Shaping a minibinder for ribosomal protein bL9

One tyrosine stands out at this site on bacterial large ribosomal subunit protein bL9: two helices of the starting design, a 77-residue minibinder, meet around its ring.

Target sequence: MRLILRRRVERLGNVGDVVEVNDGYARNYLLPYGFAYPYSVENIKRVEKEKKRMAERYQSHLAKMGELKEALETTSCTVTVRATEDGKLFGSVTAAMIAEELKKKGLPVEEAMIRLEAPIKELGVYEVLVHLAEEIEARLRLWVVEQEE

Starting binder: SSDLYEDILEHLEKDAETVSEELQEEIQSLIDMAKKLVKMAEKAENIPYFDLDKFDEAADELHAALMAFVDKLEAQQ

Computed backbone of the complex, before any changes:
Amino acid sequence: MRLILRRRVERLGNVGDVVEVNDGYARNYLLPYGFAYPYSVENIKRVEKEKKRMAERYQSHLAKMGELKEALETTSCTVTVRATEDGKLFGSVTAAMIAEELKKKGLPVEEAMIRLEAPIKELGVYEVLVHLAEEIEARLRLWVVEQEE
Amino acid sequence: SSDLYEDILEHLEKDAETVSEELQEEIQSLIDMAKKLVKMAEKAENIPYFDLDKFDEAADELHAALMAFVDKLEAQQ
Repeated sequence: MRLILRRRVERLGNVGDVVEVNDGYARNYLLPYGFAYPYSVENIKRVEKEKKRMAERYQSHLAKMGELKEALETTSCTVTVRATEDGKLFGSVTAAMIAEELKKKGLPVEEAMIRLEAPIKELGVYEVLVHLAEEIEARLRLWVVEQEE
Repeated sequence: SSDLYEDILEHLEKDAETVSEELQEEIQSLIDMAKKLVKMAEKAENIPYFDLDKFDEAADELHAALMAFVDKLEAQQ
């Protein structure tokens, strides 16, 4: 059966490639699981339209991440912690704590996007890298300040 | 595109009724991955800053695991 691929299949080819496979393999696996369509002029156009829509969606996503980068770089994030007289923390500031504070400000950053080499153990001002997308990174100003309670 | 993962989930659930006991844990893992992607697709439509890279990574993981599973089924023929 001749098929047009909807997704990259390492052993068969790339999106939009026309491949020939056993009829049973096509009908029982590749077609029902969404790897391919039956070959036709209509389905070639359908795959090209799907490719174009996915590219447009990704570009829109990159634009949204650029907006989030600008918001993060113009907003200061403050984390309030308990510290000793020397300015050392009893605990530490983690990526999870930074993400939580950003979410309170309406900046929906996930913990996994925050690039900390190690938890922060002292009061101060820090520059924290936030990975938003491939080639989009924000520089967040983080204030680690002492809680007065 | 949310229709795709709902269709995959439905087909996996049907196949789970007939696959061997050896494959039951694997197909259940695929079902769980497909359910996750259905939920993520709904969030992607409703959340302005939804992480599409995270969605694409989860989708790639499902499709790779699904292709490996299909290869096992074909090899048992």

All structures and outcomes here are computed predictions, with no experimental confirmation.

That tyrosine is target Tyr33, contacted by binder helices 1 and 3. Helix 3 also covers target Tyr25, Tyr29 and Phe35, while the loop before it reaches a second patch around target Met65. Each round mutates the best design so far, and mutations carry forward only where stated.

1. Does L4R/L12K/L73H/E74L push affinity up or down? Result: Far down, in the prediction. Binder Leu12, Leu73 and Glu74 originally rest against target Tyr33, Tyr29 and Tyr25, respectively, while binder Leu4 only grazes the surface. The variant cannot be placed reliably. Polar replacements for leucines may suit those rings poorly, but no mutation can be singled out.

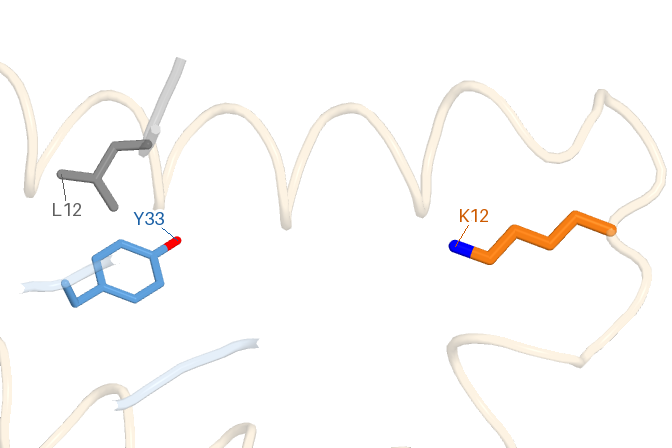
L12K beside target Tyr33, laid onto the earlier pose, with the old side chain gray, the new one orange and target residues blue. Only one of the repeated predictions is pictured each time, with dashes for its possible hydrogen bonds; the text goes by what most predictions agree on, which may be fewer bonds.

2. Would dropping D60E/V70M mean missing a better binder? Result: No, predicted binding is about the same. In binder helix 3, the longer Glu60 preserves the salt bridge to target Arg7. Binder Met70 still touches target Tyr29 but trades Tyr25 and Tyr33 for Phe35, perhaps an even exchange.

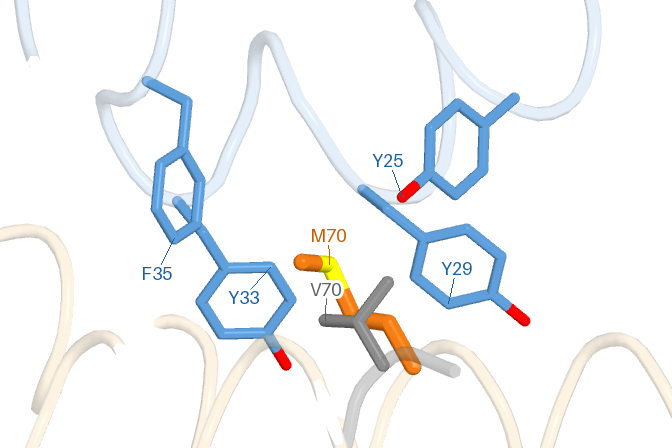
V70M among target Tyr25, Tyr29, Tyr33 and Phe35.

3. Following L4I/L66Q, how does the binder compare with the best design so far? Result: It is predicted to bind far worse. Binder Leu66 lies against target Tyr33 and Phe35, whereas binder Leu4 is peripheral. A polar amide between those rings is a plausible liability, though the variant has no dependable pose to confirm it.

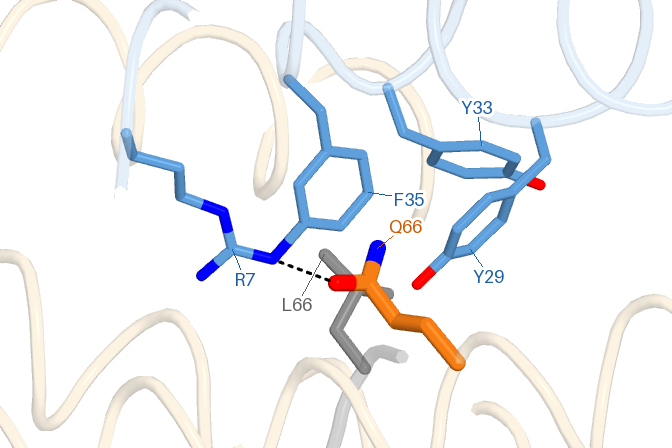
L66Q with target Arg7, Tyr29, Tyr33 and Phe35.

4. Is H11S/L52H/L66M/E74L likely to strengthen binding? Result: No, it is expected to weaken it. Before mutation, binder His11 touches target Pro32 and Tyr33, and binder Leu52 touches target Arg57 and His61. The other two mutations face the aromatic patch. With the new arrangement uncertain, the cause stays open.

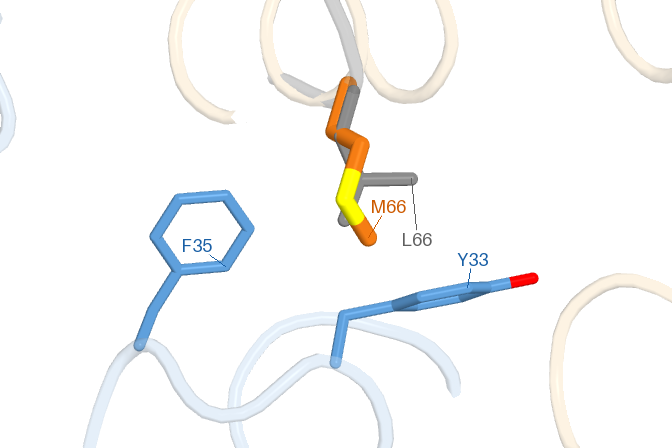
L66M, laid onto the earlier pose, beside target Tyr33 and Phe35.

5. What's the binding verdict on Y49Q/D51F/V70G/L73V? Result: Unfavorable, with much weaker predicted binding. In the original binder loop, Tyr49 nestles against target Lys64, Met65, Leu68 and Pro108, and binder Asp51 skims target His61. Losing the tyrosine while shrinking two side chains over target Tyr29 could loosen both patches, although no trustworthy pose emerges.

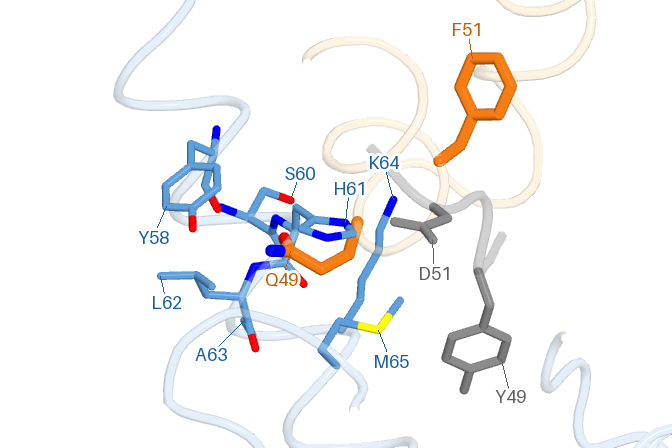
Y49Q/D51F, laid onto the earlier pose, near target Tyr58, His61, Lys64 and Met65.

6. Which label fits L4E/H11R: beneficial, detrimental or neutral? Result: Beneficial for predicted binding, and both mutations carry forward. In binder helix 1, Glu4 turns a marginal contact into a salt bridge with target Arg7. Binder Arg11 keeps histidine's packing and reaches far enough to hydrogen bond with the backbone of target Asn28. Binder Gln77 also gains a hydrogen bond to target Tyr29. Either mutation, or both, could be responsible.

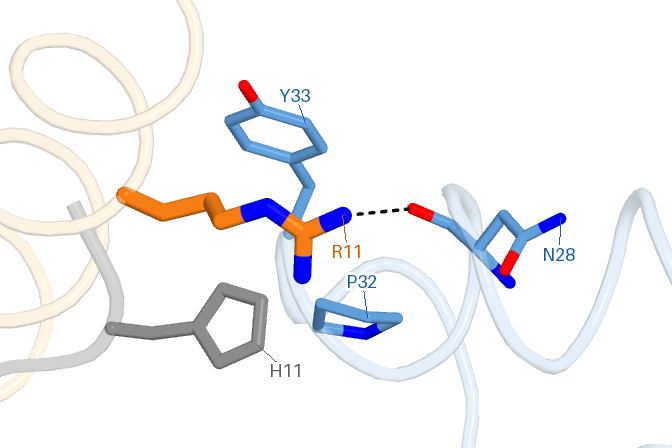
H11R with target Asn28, Pro32 and Tyr33.

7. Does L12M/L52H move affinity up or down? Result: Sharply down, as modelled. Binder Met12 still meets target Tyr33, but binder His52 gives up leucine's contact with target His61 and merely brushes Arg57. A hydrogen bond from binder Asp53 to target Tyr58 also disappears, suggesting a disturbance at the start of helix 3.

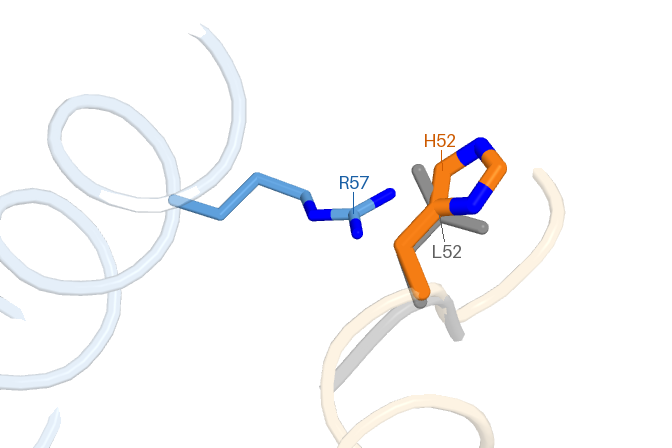
L52H near target Arg57.

8. Would leaving out L52Q/Q77Y mean overlooking a better binder? Result: No, predicted binding declines. Binder Gln52 stays against target His61. At the binder's tip, Tyr77 covers target Asn28 and Tyr29, shifting its hydrogen bond from the latter to the former. That added packing may not offset changes elsewhere, as binder Asp53 again loses its bond to target Tyr58.

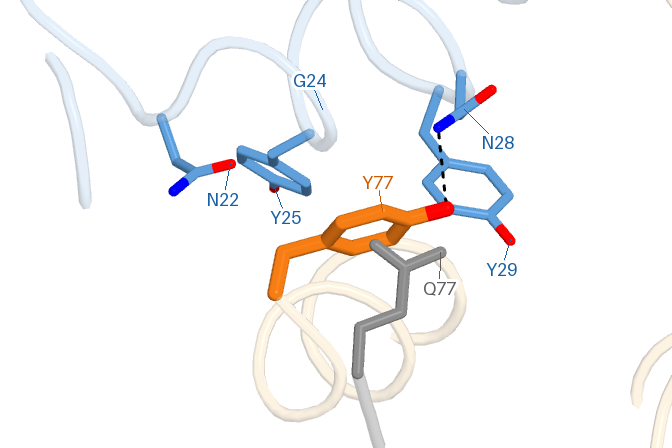
Q77Y near target Tyr25, Asn28 and Tyr29.

9. After L52H/D53N, how does binding compare with the best design so far? Result: It is predicted to be comparable. Binder His52 shifts to target Arg57, and binder Asn53 to target His61. Aspartate's hydrogen bonds are gone, but so is its negative charge beside target Glu134, and binder Asp56 gains a salt bridge to target Arg57. Such gains may balance the losses, which include some packing by binder Tyr49. Histidine at binder position 52 is evidently tolerable in some settings.

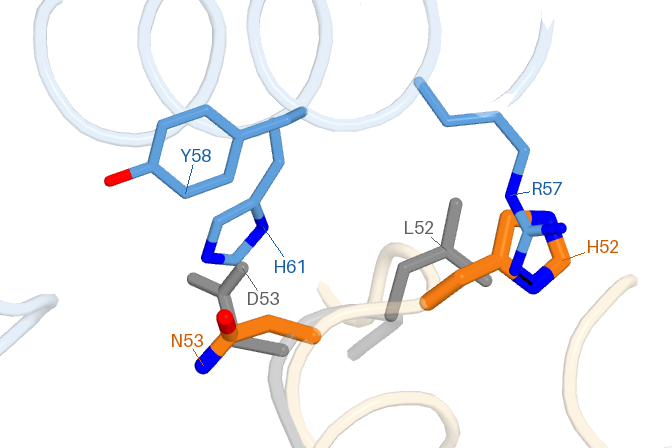
L52H/D53N with target Arg57, Tyr58 and His61.

10. Is D15E/Y49K/K54E/D56I likely to tighten binding? Result: No, computed binding weakens. Binder Glu15 loses aspartate's hydrogen bond to target Tyr33, and binder Lys49 retains only target Pro108 among tyrosine's partners. These losses may outweigh new packing between binder Ile56 and target Tyr58. Binder position 54 makes no lasting contact either way.

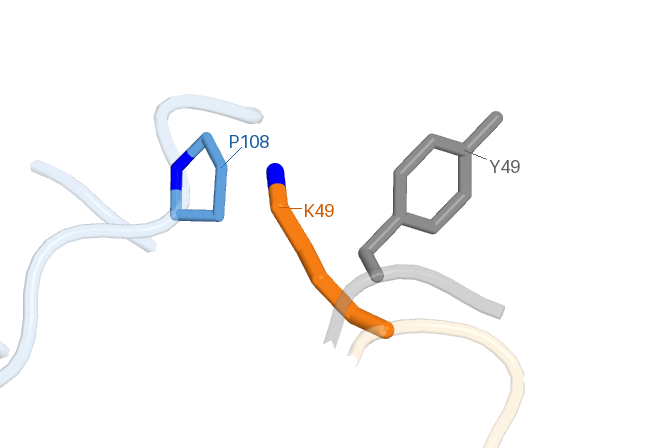
Y49K beside target Pro108.

11. What's the verdict on D56F/M67I? Result: Favorable, with stronger predicted binding, so both are kept. Where binder Asp56 hardly reaches target Tyr58, phenylalanine lies against both Tyr58 and Met54, good partners for a nonpolar ring. Further along helix 3, Ile67 keeps methionine's contacts with target Val9 and Phe35 but loses Leu30. The ring is an appealing explanation, but is not tested alone.

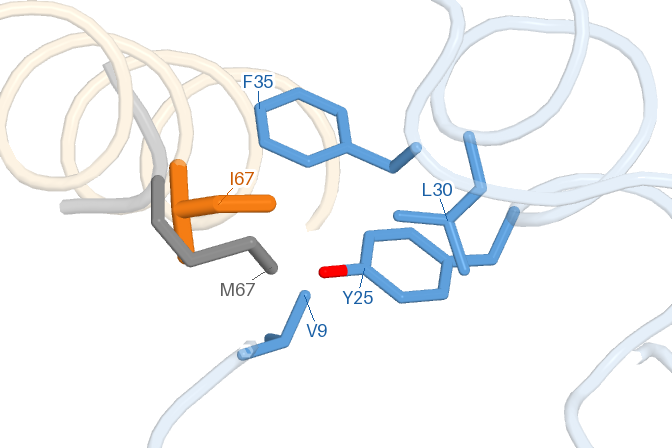
M67I with target Val9, Tyr25, Leu30 and Phe35.

12. Is E45D/E74A beneficial, detrimental or neutral? Result: Neutral, by prediction. In binder helix 2, Asp45 converts a glancing contact with target Arg57 into a salt bridge. Binder Ala74 touches target Tyr25 and Tyr29, as glutamate does. Any gain may be cancelled as binder His63 leaves target Phe35 and binder Gln77 loses its hydrogen bond.

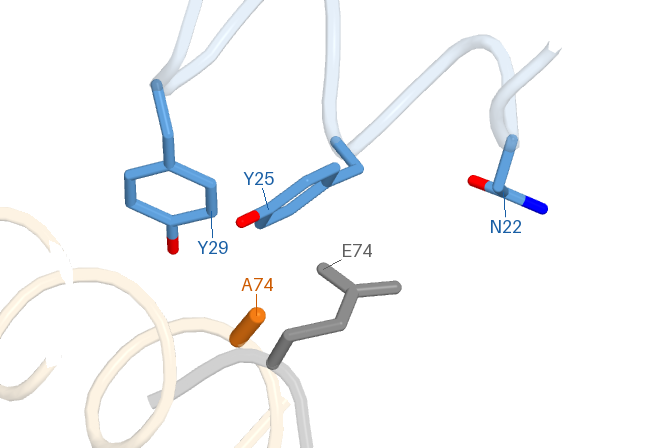
E74A with target Asn22, Tyr25 and Tyr29.

13. Does I67L/E74Q send affinity up or down? Result: Down, in the prediction. Binder Leu67 still meets target Val9 and Phe35, and binder Gln74 still meets target Tyr25 and Tyr29. Binder His63 parts from target Phe35, but that also happens in the neutral round 12, so the contacts do not explain this decline.

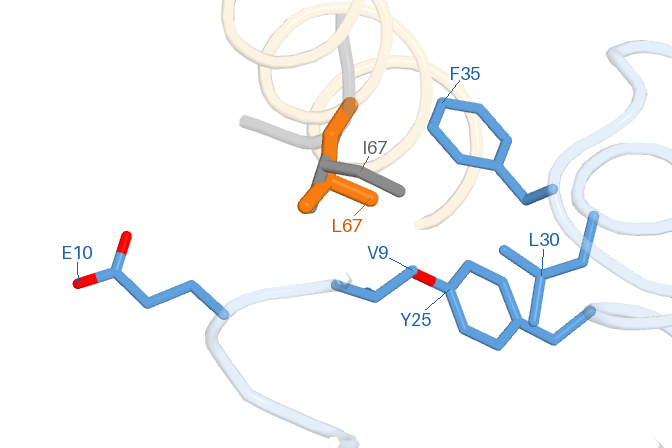
I67L near target Val9, Tyr25, Leu30 and Phe35.

14. Would dropping E45D/I47N/L62F/E74A mean missing a better binder? Result: Yes, it is predicted to bind better, and all four carry forward. Binder Asp45 and Ala74 repeat their round 12 contacts, so the difference points to I47N in the loop or L62F in helix 3, perhaps in combination with the others. Neither position holds a target contact before or after. They may adjust the binder's shape, since the backbone of its Pro48 now hydrogen bonds to target His61.

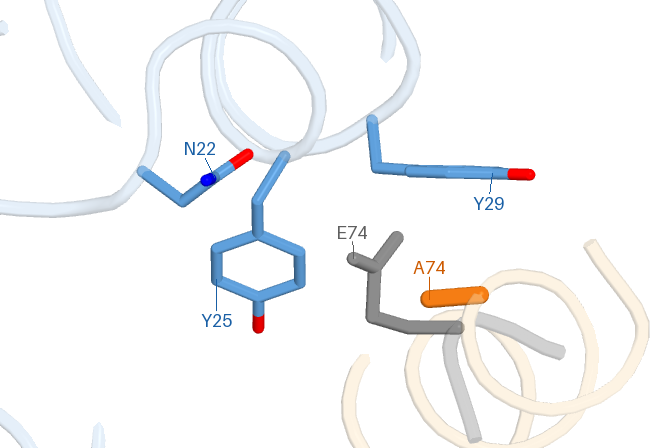
E74A beside target Asn22, Tyr25 and Tyr29.

15. With R11L/L52H, how does the binder compare with the best design so far? Result: Its modelled binding is far worse. Binder Leu11 still covers target Pro32 and Tyr33, but its side chain cannot hydrogen bond to Asn28. Binder His52 keeps target His61 and loses Tyr58, while the backbone of binder Ala44 loses a hydrogen bond to target Arg57. Both mutations may contribute.

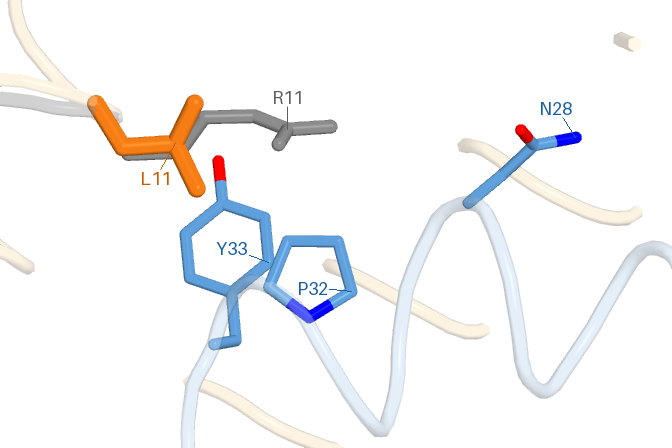
R11L with target Asn28, Pro32 and Tyr33.

16. Is S29N/K35E likely to strengthen binding? Result: No, the expected effect is neutral. Both positions lie in binder helix 2 and make no persistent target contact in either form, which probably explains their tolerance.

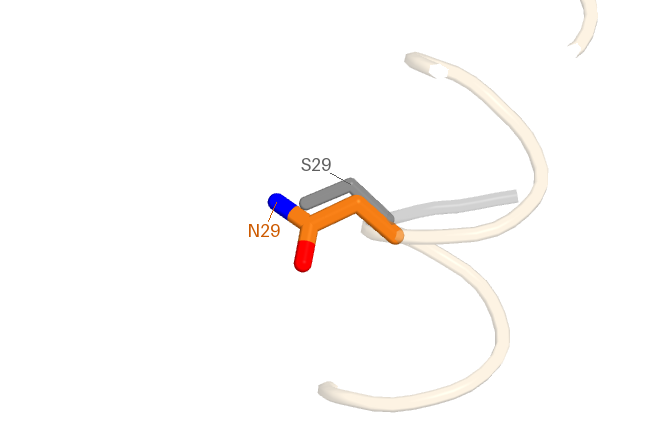
S29N, with no target residue close enough to draw.

17. What's the binding verdict on E4N/D15K/F56E/I67D? Result: Unfavorable, with a large predicted loss. Binder Asn4 forfeits salt bridges to target Arg6 and Arg7, and binder Lys15 loses the hydrogen bond to target Tyr33. Binder Glu56 scarcely reaches target Met54. Binder Asp67 bonds to the backbone of target Glu10 but leaves Val9 and puts a charge against Phe35. Several of these mismatches probably add up.

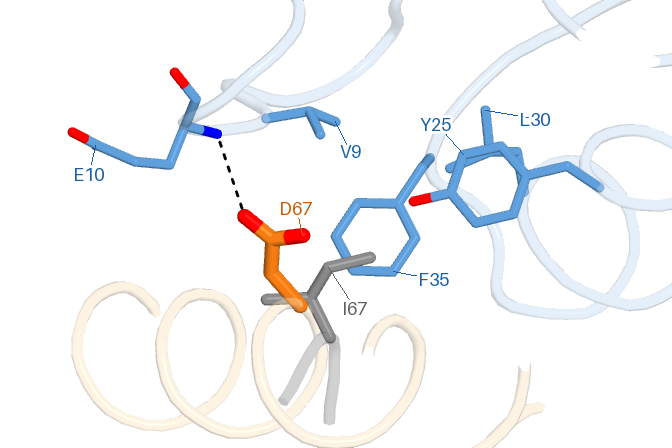
I67D near target Val9, Glu10 and Phe35.

The best design overall comes from round 14 and carries L4E/H11R/E45D/I47N/D56F/L62F/M67I/E74A. It is predicted to bind far better than the starting design, with a confidently modelled interface.

Final binder: SSDEYEDILERLEKDAETVSEELQEEIQSLIDMAKKLVKMAEKADNNPYFDLDKFFEAADEFHAALIAFVDKLAAQQ

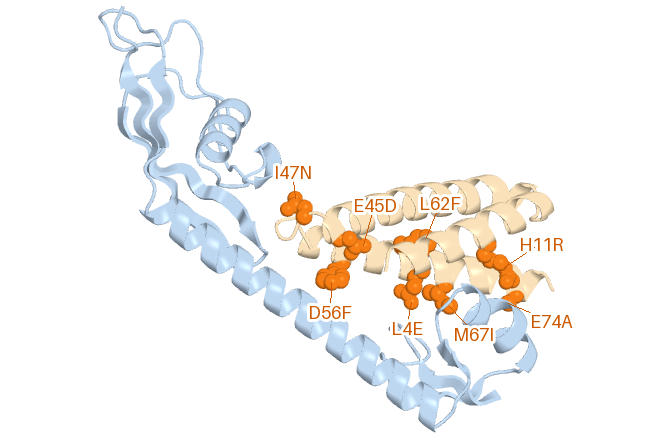
The whole final complex, with the target pale blue, the binder pale orange and side chains that differ from the start as orange spheres.

So what does bL9 want from a binder? The predictions favor nonpolar cover for target Tyr25, Tyr29, Tyr33 and Phe35, supplied by binder Ile8, Leu12, Leu66, Ile67, Val70, Leu73 and Ala74. Along the target stretch from Met54 to Leu68, they favor aromatic rings at binder positions 49 and 56, with leucine the safest choice tried at 52.

Around that packing, the favored polar pairings are an acid at binder position 4 for target Arg6 and Arg7, binder Asp71 for target Arg11, and binder Asp15 for target Tyr33. A long hydrogen bond donor at binder position 11 reaches the backbone of target Asn28. Binder Asp45 pairs with target Arg57, though its benefit alone is unproven, and binder Asn47 and Phe62 may help indirectly.

The predictions argue against polar or charged replacements at binder positions 12, 66, 67 and 73, and against giving up the rings at 49 and 56 or the hydrogen bonds at 11 and 15. Because every round combines mutations, each of these single-position preferences remains an inference.